Our target was the acylphosphatase from Acidiferrobacter, which may be shown here as one domain of a longer protein.

Target sequence: MGLREEAMGCVRLTVTGTVQGVGFRAYVRDEARRLFITGWVRNRANGSVEVLACGPETALEALTERIAKGPAGAQVMGLEREMADEGRVPESFLVRYDEI

Starting antibody Fv, heavy chain (H:) and light chain (L:), each numbered straight through from 1: VH: QVQLQQSGTELVMPGASVKMSCKASGYTFTDSVIHWVKQRPGQGLEWIGSIDPDNGQTSHNEKFKGKATLTVDESSSTAYMQLSSLTSEDSAVYFCSRFSYGFSGMDYWGQGTSVTVSS VL: DIVLTQSPAILSVSPGERVSFSCRASQNVKENIHWYQQRTNESPRLIIKYASESLSGIPSRFSGSGSGTDFTLSINSVESEDIADYYCQQSSKLPLTFGGGTKLELK

Folding the sequences together gives this model.
């Protein structure tokens, strides 16, 4: 059994609760960039916030913790993680402006 | 070493209130959310609610709203739970736990506080 | 609320055997299931996170699998110290909920 390097990968996070209209997307962008994570964040029509995050496993865990706490004014009522199969890894972290 | 040290066994009368404590050590108290879990004898685990020590924000299982009040004292790194209007249904072991990074599970647990409501 | 159903209620095995614990969720929780061990008169102990992720300090004989609604905890060679109750817990949506538990005992 050989030595293992830290896994690189992508996760999709779905955040529910009082998470829109409270600065959540800017918060996620800033935290992701500080952790050198690439991907995007967007609001969904059902009131959730969706995040795609790509990076080393420890950075993804750190980002997930920041998202679970959220910014002032937010209340996270659910946080779902699933592994994402991203064919092309994003080069930066962006806020996406999706139509409601 | 992370530790959550809970207060001792409580024997209380019906209709009274009880306040139990959970003292954290070995980590920065405001970095993690504290959860409270009920376990009746021979029964499973039931989530009561949580409190973020950084800002005092709470979440409750609807079943325990009005029953359980969650607070923190940041200066002593202690979380508290007060149970009100006690009945025999409140006789249980109550655990505090620390939520792991993200919503990845409760990685450290206190030893439990046993509450017995006399009949 | 998301209901987690664990089966069977009791597993009886001989030392060294492989054992599997089942947890089924009432709705899709993706991989957001965590497993706990609770020995008699002890606190629960987190042993698997996110359905299949191992934790430092947990013996490698413990493993988890599944996604969506069906989840399995396995011990590939049971030891006497593994006698305990085992619980699954979902973190997908508040309120957080636990399964009813499965008791592991040795024959």

Every structure and every verdict on binding in this talk came from computation; nothing was measured at the bench.

## Round 1: L:K49M

The first swap, L:K49M, was predicted to bind much more weakly than the starting design, which stayed the incumbent. L:K49 sits in the light-chain framework, and its positive charge formed a salt bridge with target E61. Methionine is about as long but carries no charge, so the likely cost was that ionic partner. The variant's own placement was too uncertain to read new contacts from.

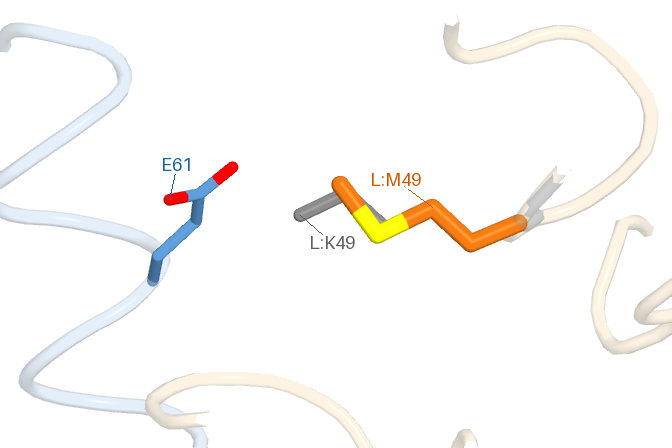
L:K49M laid onto the earlier design's pose, with the old side chain in gray, the new one in orange and target E61 in blue. Throughout, dashed lines are the polar contacts of just the one model drawn; the text follows the consensus of the predictions, so the two can differ.

## Round 2: L:L94M

With L:L94M, predicted affinity fell, and the incumbent held. L:L94, in CDR-L3, packed against target M77 and shared a backbone-to-backbone hydrogen bond with it. Methionine is also greasy, so hydrophobicity alone does not explain the loss. Perhaps its longer, unbranched shape filled the space less well, but the model gave no dependable view of the new contact.

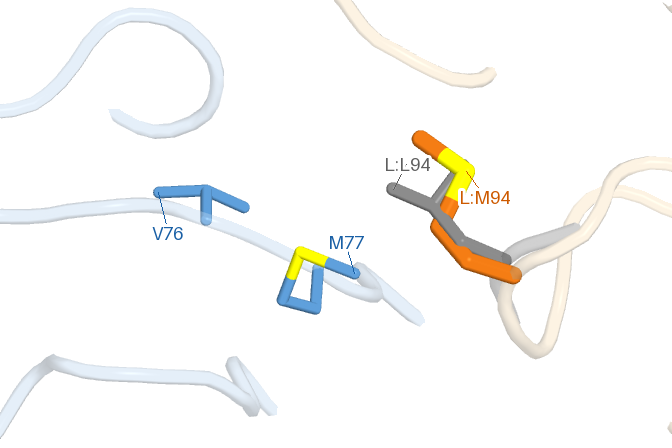
Close-up of L:L94M, with target V76 and M77.

## Round 3: L:E31S with L:K93H

This pair was expected to make a much weaker binder, so neither swap was carried forward. In the incumbent, the side chain of L:E31 in CDR-L1 hydrogen-bonded to the backbone of target M83. L:K93 in CDR-L3 only grazed target M77 and G78. Serine is shorter than glutamate and may have fallen short of M83. With two changes at once and an unreliable pose, though, the blame could not be divided.

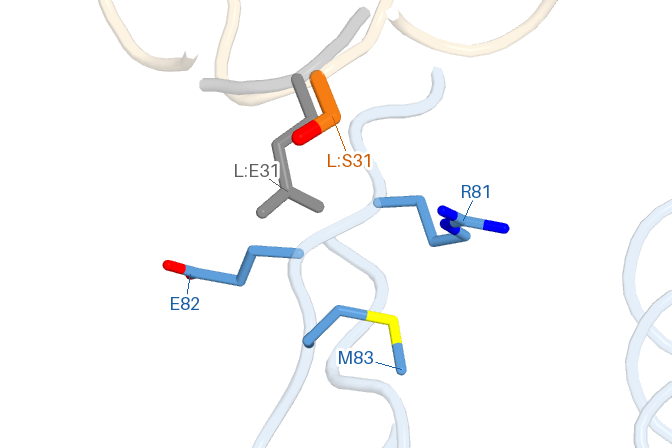
L:E31S laid onto the earlier design's pose, with target R81, E82 and M83.

## Round 4: H:D54E

H:D54E left predicted affinity about where it was, and the incumbent was kept. H:D54, in CDR-H2, had made only slight contact with target K69; the longer glutamate formed a salt bridge with it. H:D52 already bridged that same lysine, so a second acid there may have been largely redundant.

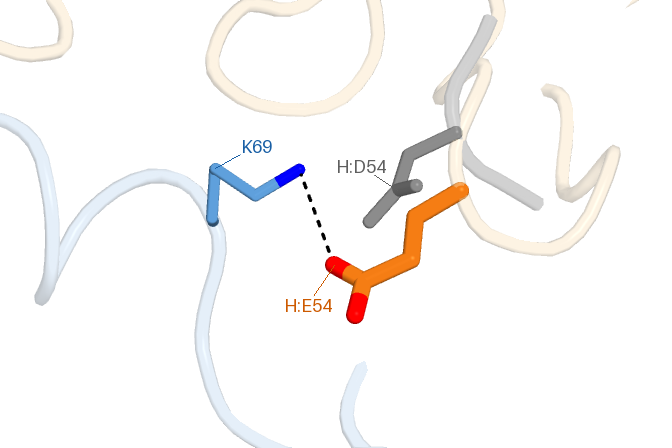
Close-up of H:D54E, with target K69.

## Round 5: H:Y101R

H:Y101R was predicted to impair binding, and the incumbent remained. H:Y101, in CDR-H3, packed its ring against target E65. Arginine brought a charge opposite to that glutamate, yet the prediction still went down. The inference is that the aromatic surface was worth more here than an added positive charge, though the arginine's own contacts could not be trusted.

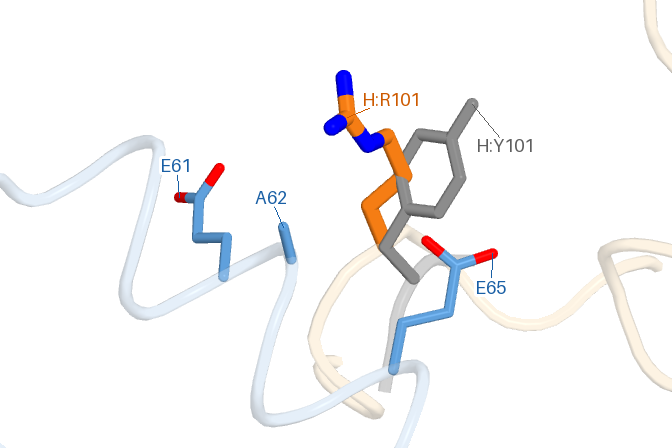
Close-up of H:Y101R, with target E61, A62 and E65.

## Round 6: L:S92D

For L:S92D, the prediction was a large loss of affinity, and the swap was dropped. L:S92, in CDR-L3, was small but busy: it shared a backbone-to-backbone hydrogen bond with target L79, and it both hydrogen-bonded to and packed on target E80. Aspartate is bulkier and set a negative charge beside the negative E80, a plausible source of repulsion. No settled pose was available to confirm it.

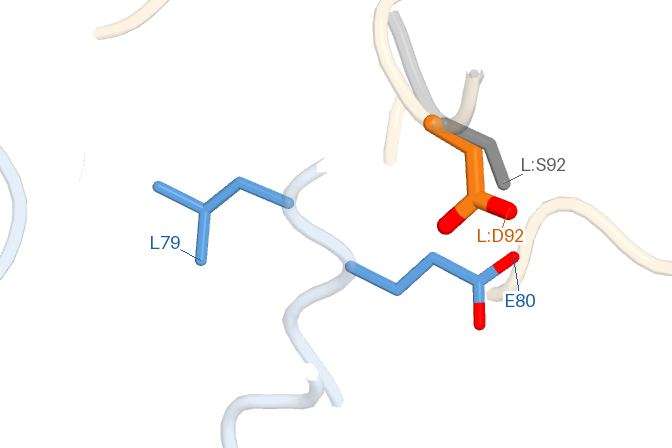
L:S92D laid onto the earlier design's pose, with target L79 and E80.

## Round 7: L:Y50F

L:Y50F was expected to be a weaker binder, so the tyrosine stayed. L:Y50, in CDR-L2, packed on target R81. Phenylalanine keeps the ring and loses only the hydroxyl, which suggests that a polar edge was useful beside this charged residue. That remains tentative, because the incumbent showed no hydrogen bond from the tyrosine and the variant's pose was unclear.

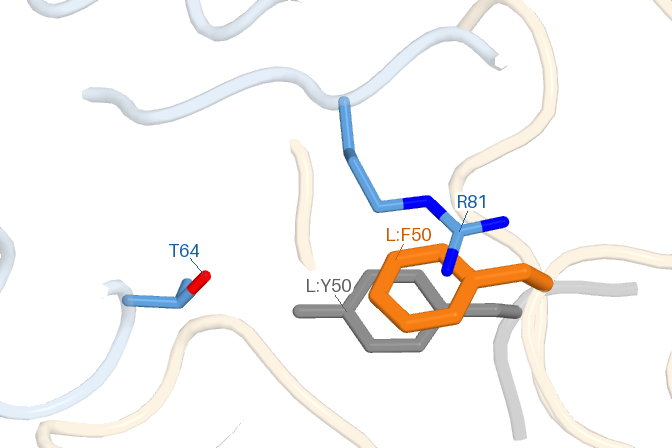
Close-up of L:Y50F, with target T64 and R81.

## Round 8: H:Q57N with L:K93H

Together, these two swaps were predicted to bind more weakly, and the incumbent stood. H:Q57, in CDR-H2, reached the backbone of target A74 with a side-chain hydrogen bond. Asparagine carries the same amide on a shorter arm, so lost reach is a fair guess. L:K93H had now appeared in two losing pairs, but never alone, and this model was again too uncertain to interpret.

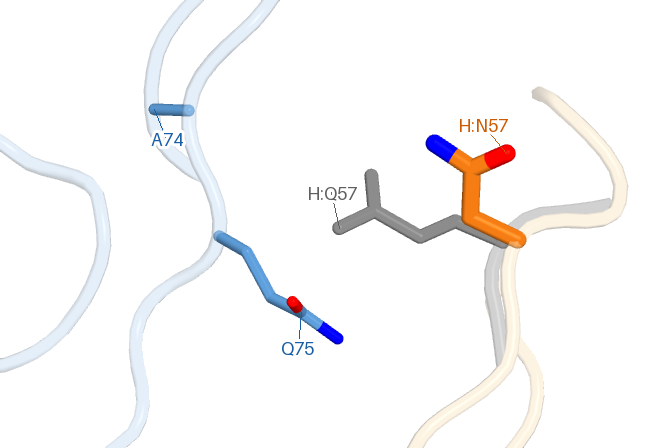
H:Q57N laid onto the earlier design's pose, with target A74 and Q75.

## Round 9: H:S32R with H:S100N

Here predicted affinity rose sharply, and the double variant became the new incumbent. H:S32, in CDR-H1, had no steady contact with the target; H:R32 packed on target E65, where opposite charges should suit each other. H:N100, in CDR-H3, made no steady contact, just like the serine before it. Nearby, H:Y101 gained packing on target E61 and T64, and the backbone of H:G102 gained a hydrogen bond to E65. The arginine is the more visible contributor, but the two swaps were not separated.

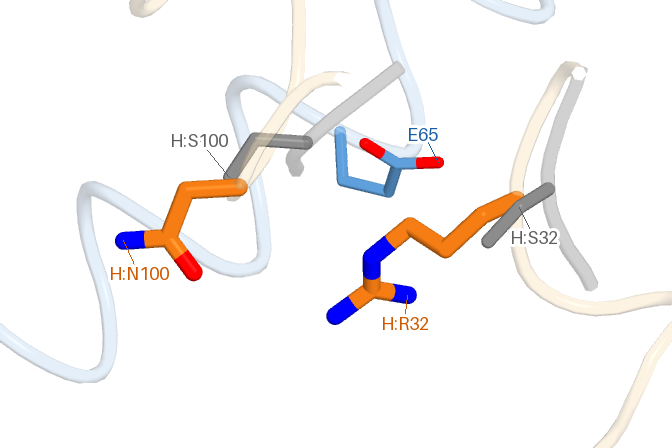
Close-up of H:S32R and H:S100N, with target E65.

## Round 10: L:S92R with L:K93R

This pair was predicted to bind far more weakly than the new incumbent and went no further. L:S92 still held its contacts with target L79 and E80, and L:K93 still only brushed M77 and G78. An arginine at 92 has the charge to attract E80, so repulsion cannot explain this result as it might have explained L:S92D. Extra bulk fits both cases, although L:K93R may have done some of the harm.

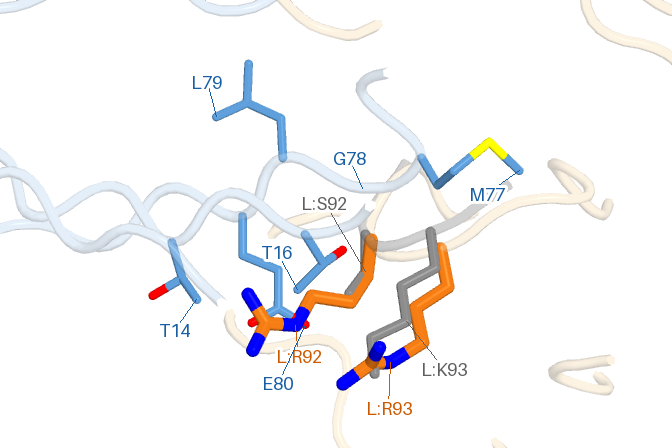
L:S92R and L:K93R laid onto the earlier design's pose, with target T14, T16, M77, G78, L79 and E80.

## Round 11: H:R32S with L:K93N

The combination was expected to be a much weaker binder, and the incumbent was unchanged. H:R32S undid one of the two swaps from round 9, removing the positive side chain that packed on target E65. That loss of charge and size may have contributed. L:K93N changed at the same time, however, and no reliable pose came with the result.

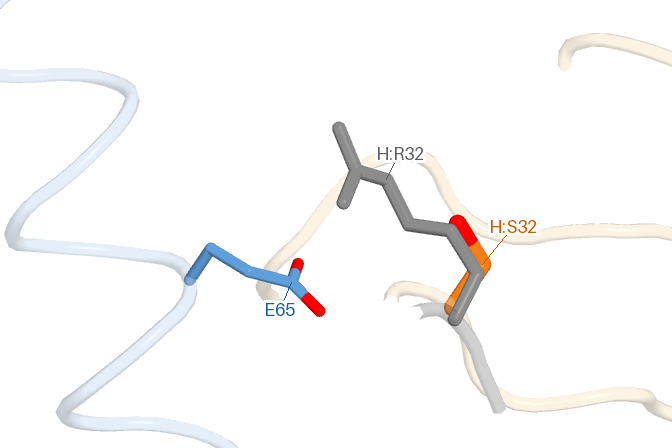
H:R32S laid onto the earlier design's pose, with target E65.

## Round 12: L:K93H

Now on its own, L:K93H was predicted to weaken binding greatly, and the lysine was retained. This was the isolating test that rounds 3 and 8 lacked. Yet L:K93 barely met target M77 and G78, so its contacts don't explain so large an effect. Loss of positive charge is not a full answer either, since the pair containing L:K93R also failed.

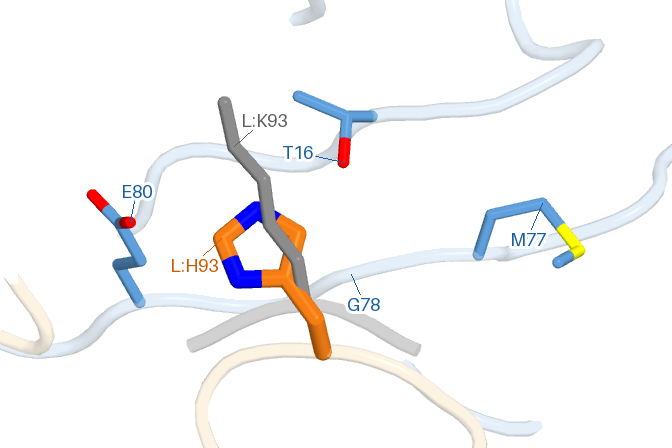
Close-up of L:K93H, with target T16, M77, G78 and E80.

## Round 13: L:E31S with L:K93H

The pair from round 3, retried on the newer incumbent, was again predicted to bind much more weakly. L:E31 had been packing on target E82; L:S31 only skimmed R81. Meanwhile L:H93 packed on E80, H:R32 formed a salt bridge with E65, and H:D54 packed on and bridged K69. Backbone hydrogen bonds from H:T30 to K69 and from H:G102 to E65 disappeared. The contacts gained look attractive and don't account for the drop, but L:K93H alone had already been enough to cause one.

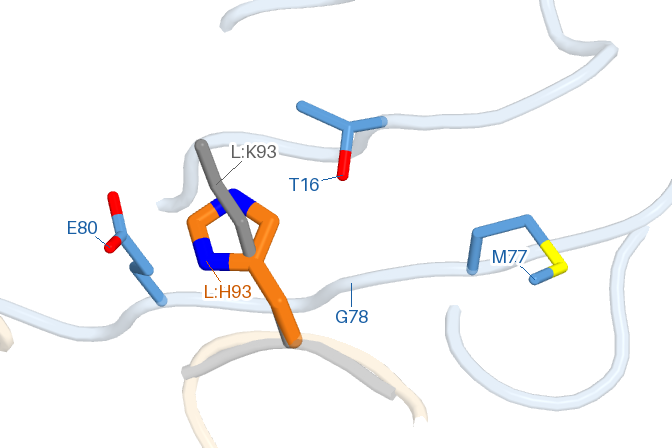
Close-up of L:K93H, with target T16, M77, G78 and E80.

## Round 14: H:D52L with H:F103Y

Predicted affinity fell steeply with this pair, and the incumbent survived. H:D52, in CDR-H2, formed a salt bridge with target K69, which leucine cannot do. H:F103, in CDR-H3, packed on target A68, G78 and L79, a mostly greasy patch where tyrosine's hydroxyl may be unwelcome. Either change could have hurt, and the round didn't tell them apart.

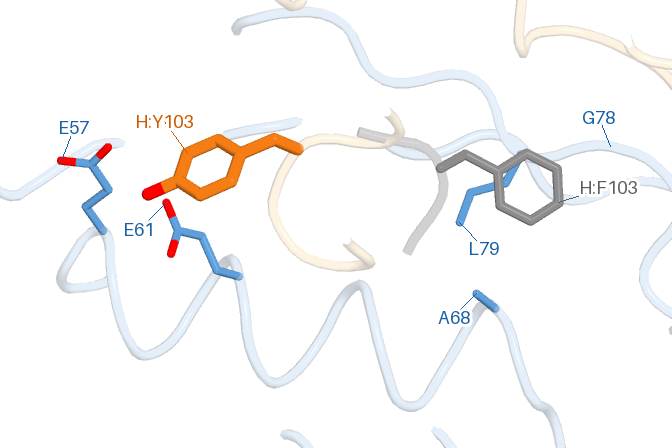
H:F103Y laid onto the earlier design's pose, with target E57, E61, A68, G78 and L79.

## Round 15: H:Q57N

Alone this time, H:Q57N was predicted to impair binding severely, so the glutamine stayed. In this incumbent, H:Q57 hydrogen-bonded to target Q75; H:N57 found no steady partner, consistent with its shorter side chain. Elsewhere H:R32 gained a salt bridge with E65, while H:Y101 lost its packing on T64 and H:G102 its backbone hydrogen bond to E65. L:E53 also came close to the like-charged target E57.

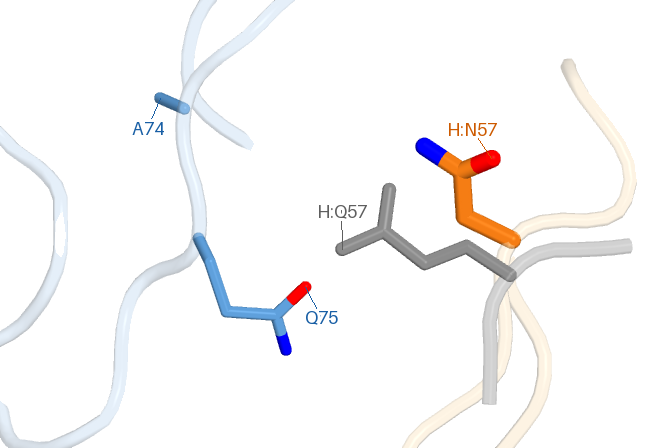
Close-up of H:Q57N, with target A74 and Q75.

## Round 16: H:F99P

H:F99P was predicted to bind more tightly, and it became the incumbent. Neither the phenylalanine nor the proline, in CDR-H3, had steady contact with the target, so any benefit was indirect. Around it, H:R32 bridged target E65, H:D54 bridged K69, and H:Y101 shifted its packing from E61 to E65. The backbone hydrogen bonds from H:T30 and H:G102 were lost. Both of those salt bridges had also appeared in losing designs, so they can't be the whole explanation.

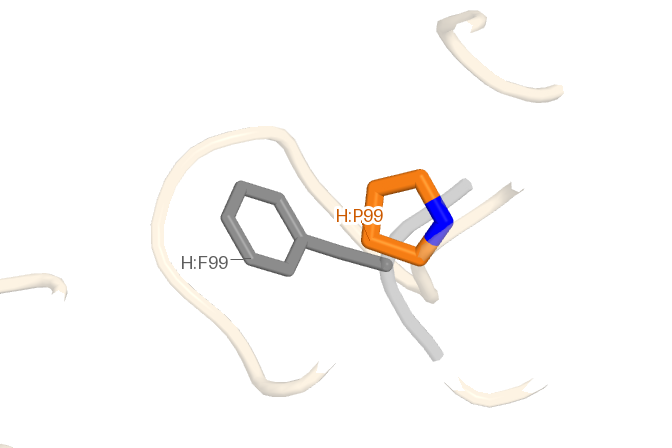
Close-up of H:F99P, where no target residue is close enough to be drawn.

## Round 17: L:S91Y with L:S92T

These neighboring swaps were expected to weaken binding by a wide margin, and both serines were kept. L:S91 lightly touched target L79, while L:S92 kept its contacts with L79 and E80. Both replacements are larger, so crowding is a reasonable inference. The pose was unsettled, and the two effects could not be separated.

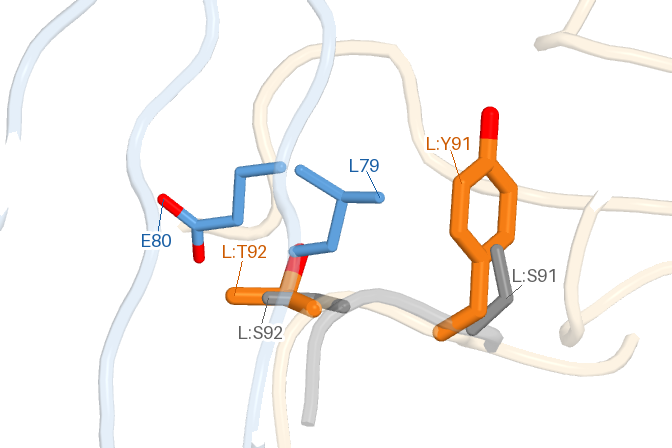
L:S91Y and L:S92T laid onto the earlier design's pose, with target L79 and E80.

## Round 18: H:N100Q with L:Y50R

The last pair was predicted to bind far more weakly, leaving the incumbent in place. H:N100 made only faint contact with target E61 and E65, while L:Y50 packed on target R81. Arginine at L:50 would put two positive charges side by side, which may have been costly. H:N100Q could have contributed too.

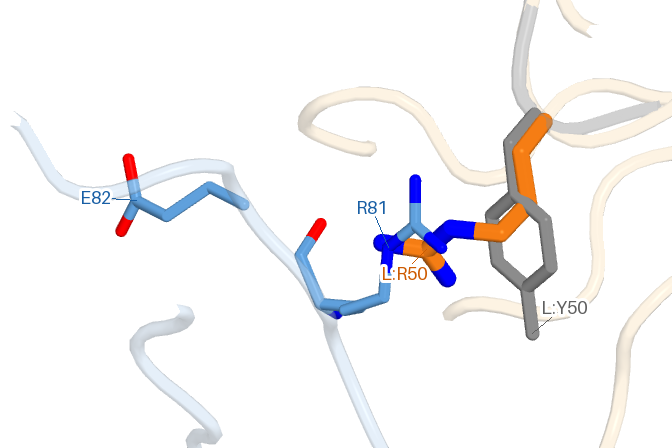
L:Y50R laid onto the earlier design's pose, with target R81 and E82.

## The best design

The overall best was the design from round 16: the start plus H:S32R, H:S100N and H:F99P, with the light chain untouched. It was predicted to bind far more tightly than the start.

Final sequence: VH: QVQLQQSGTELVMPGASVKMSCKASGYTFTDRVIHWVKQRPGQGLEWIGSIDPDNGQTSHNEKFKGKATLTVDESSSTAYMQLSSLTSEDSAVYFCSRPNYGFSGMDYWGQGTSVTVSS VL: DIVLTQSPAILSVSPGERVSFSCRASQNVKENIHWYQQRTNESPRLIIKYASESLSGIPSRFSGSGSGTDFTLSINSVESEDIADYYCQQSSKLPLTFGGGTKLELK

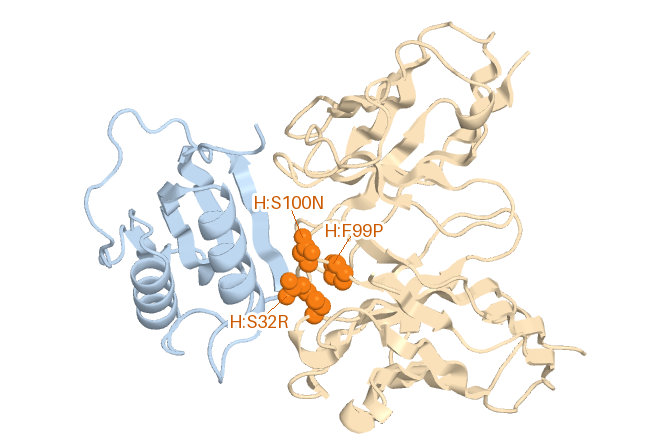
The whole final complex, with the target in pale blue, the binder in pale orange, and the side chains that differ from the start as orange spheres.

## What this target wants from a binder

The predictions favor matching charge on the heavy chain: an acid at H:52 for target K69, and a positive side chain at H:32 for E65, though neither was tested alone. H:101 favors an aromatic ring over arginine. H:103 appears to want a greasy ring against A68, V76, M77, G78 and L79, with that lesson also drawn from a pair. Glutamine is favored over the shorter asparagine at H:57. H:99 shows that a residue without target contacts can still matter.

On the light chain, the predictions favor a positive charge at L:49 for E61, leucine at L:94 for M77, and tyrosine at L:50 beside R81. L:92 favors a small serine near L79 and E80; everything larger lost, though only aspartate was tried alone. Keep lysine at L:93, even though its contacts don't say why. L:K30, which bridges E80 and E82, and L:E53, which bridges R81, look valuable but were never varied.

What to avoid, then, is bulk at L:92, lost charge at L:49, and like charges facing each other across the interface.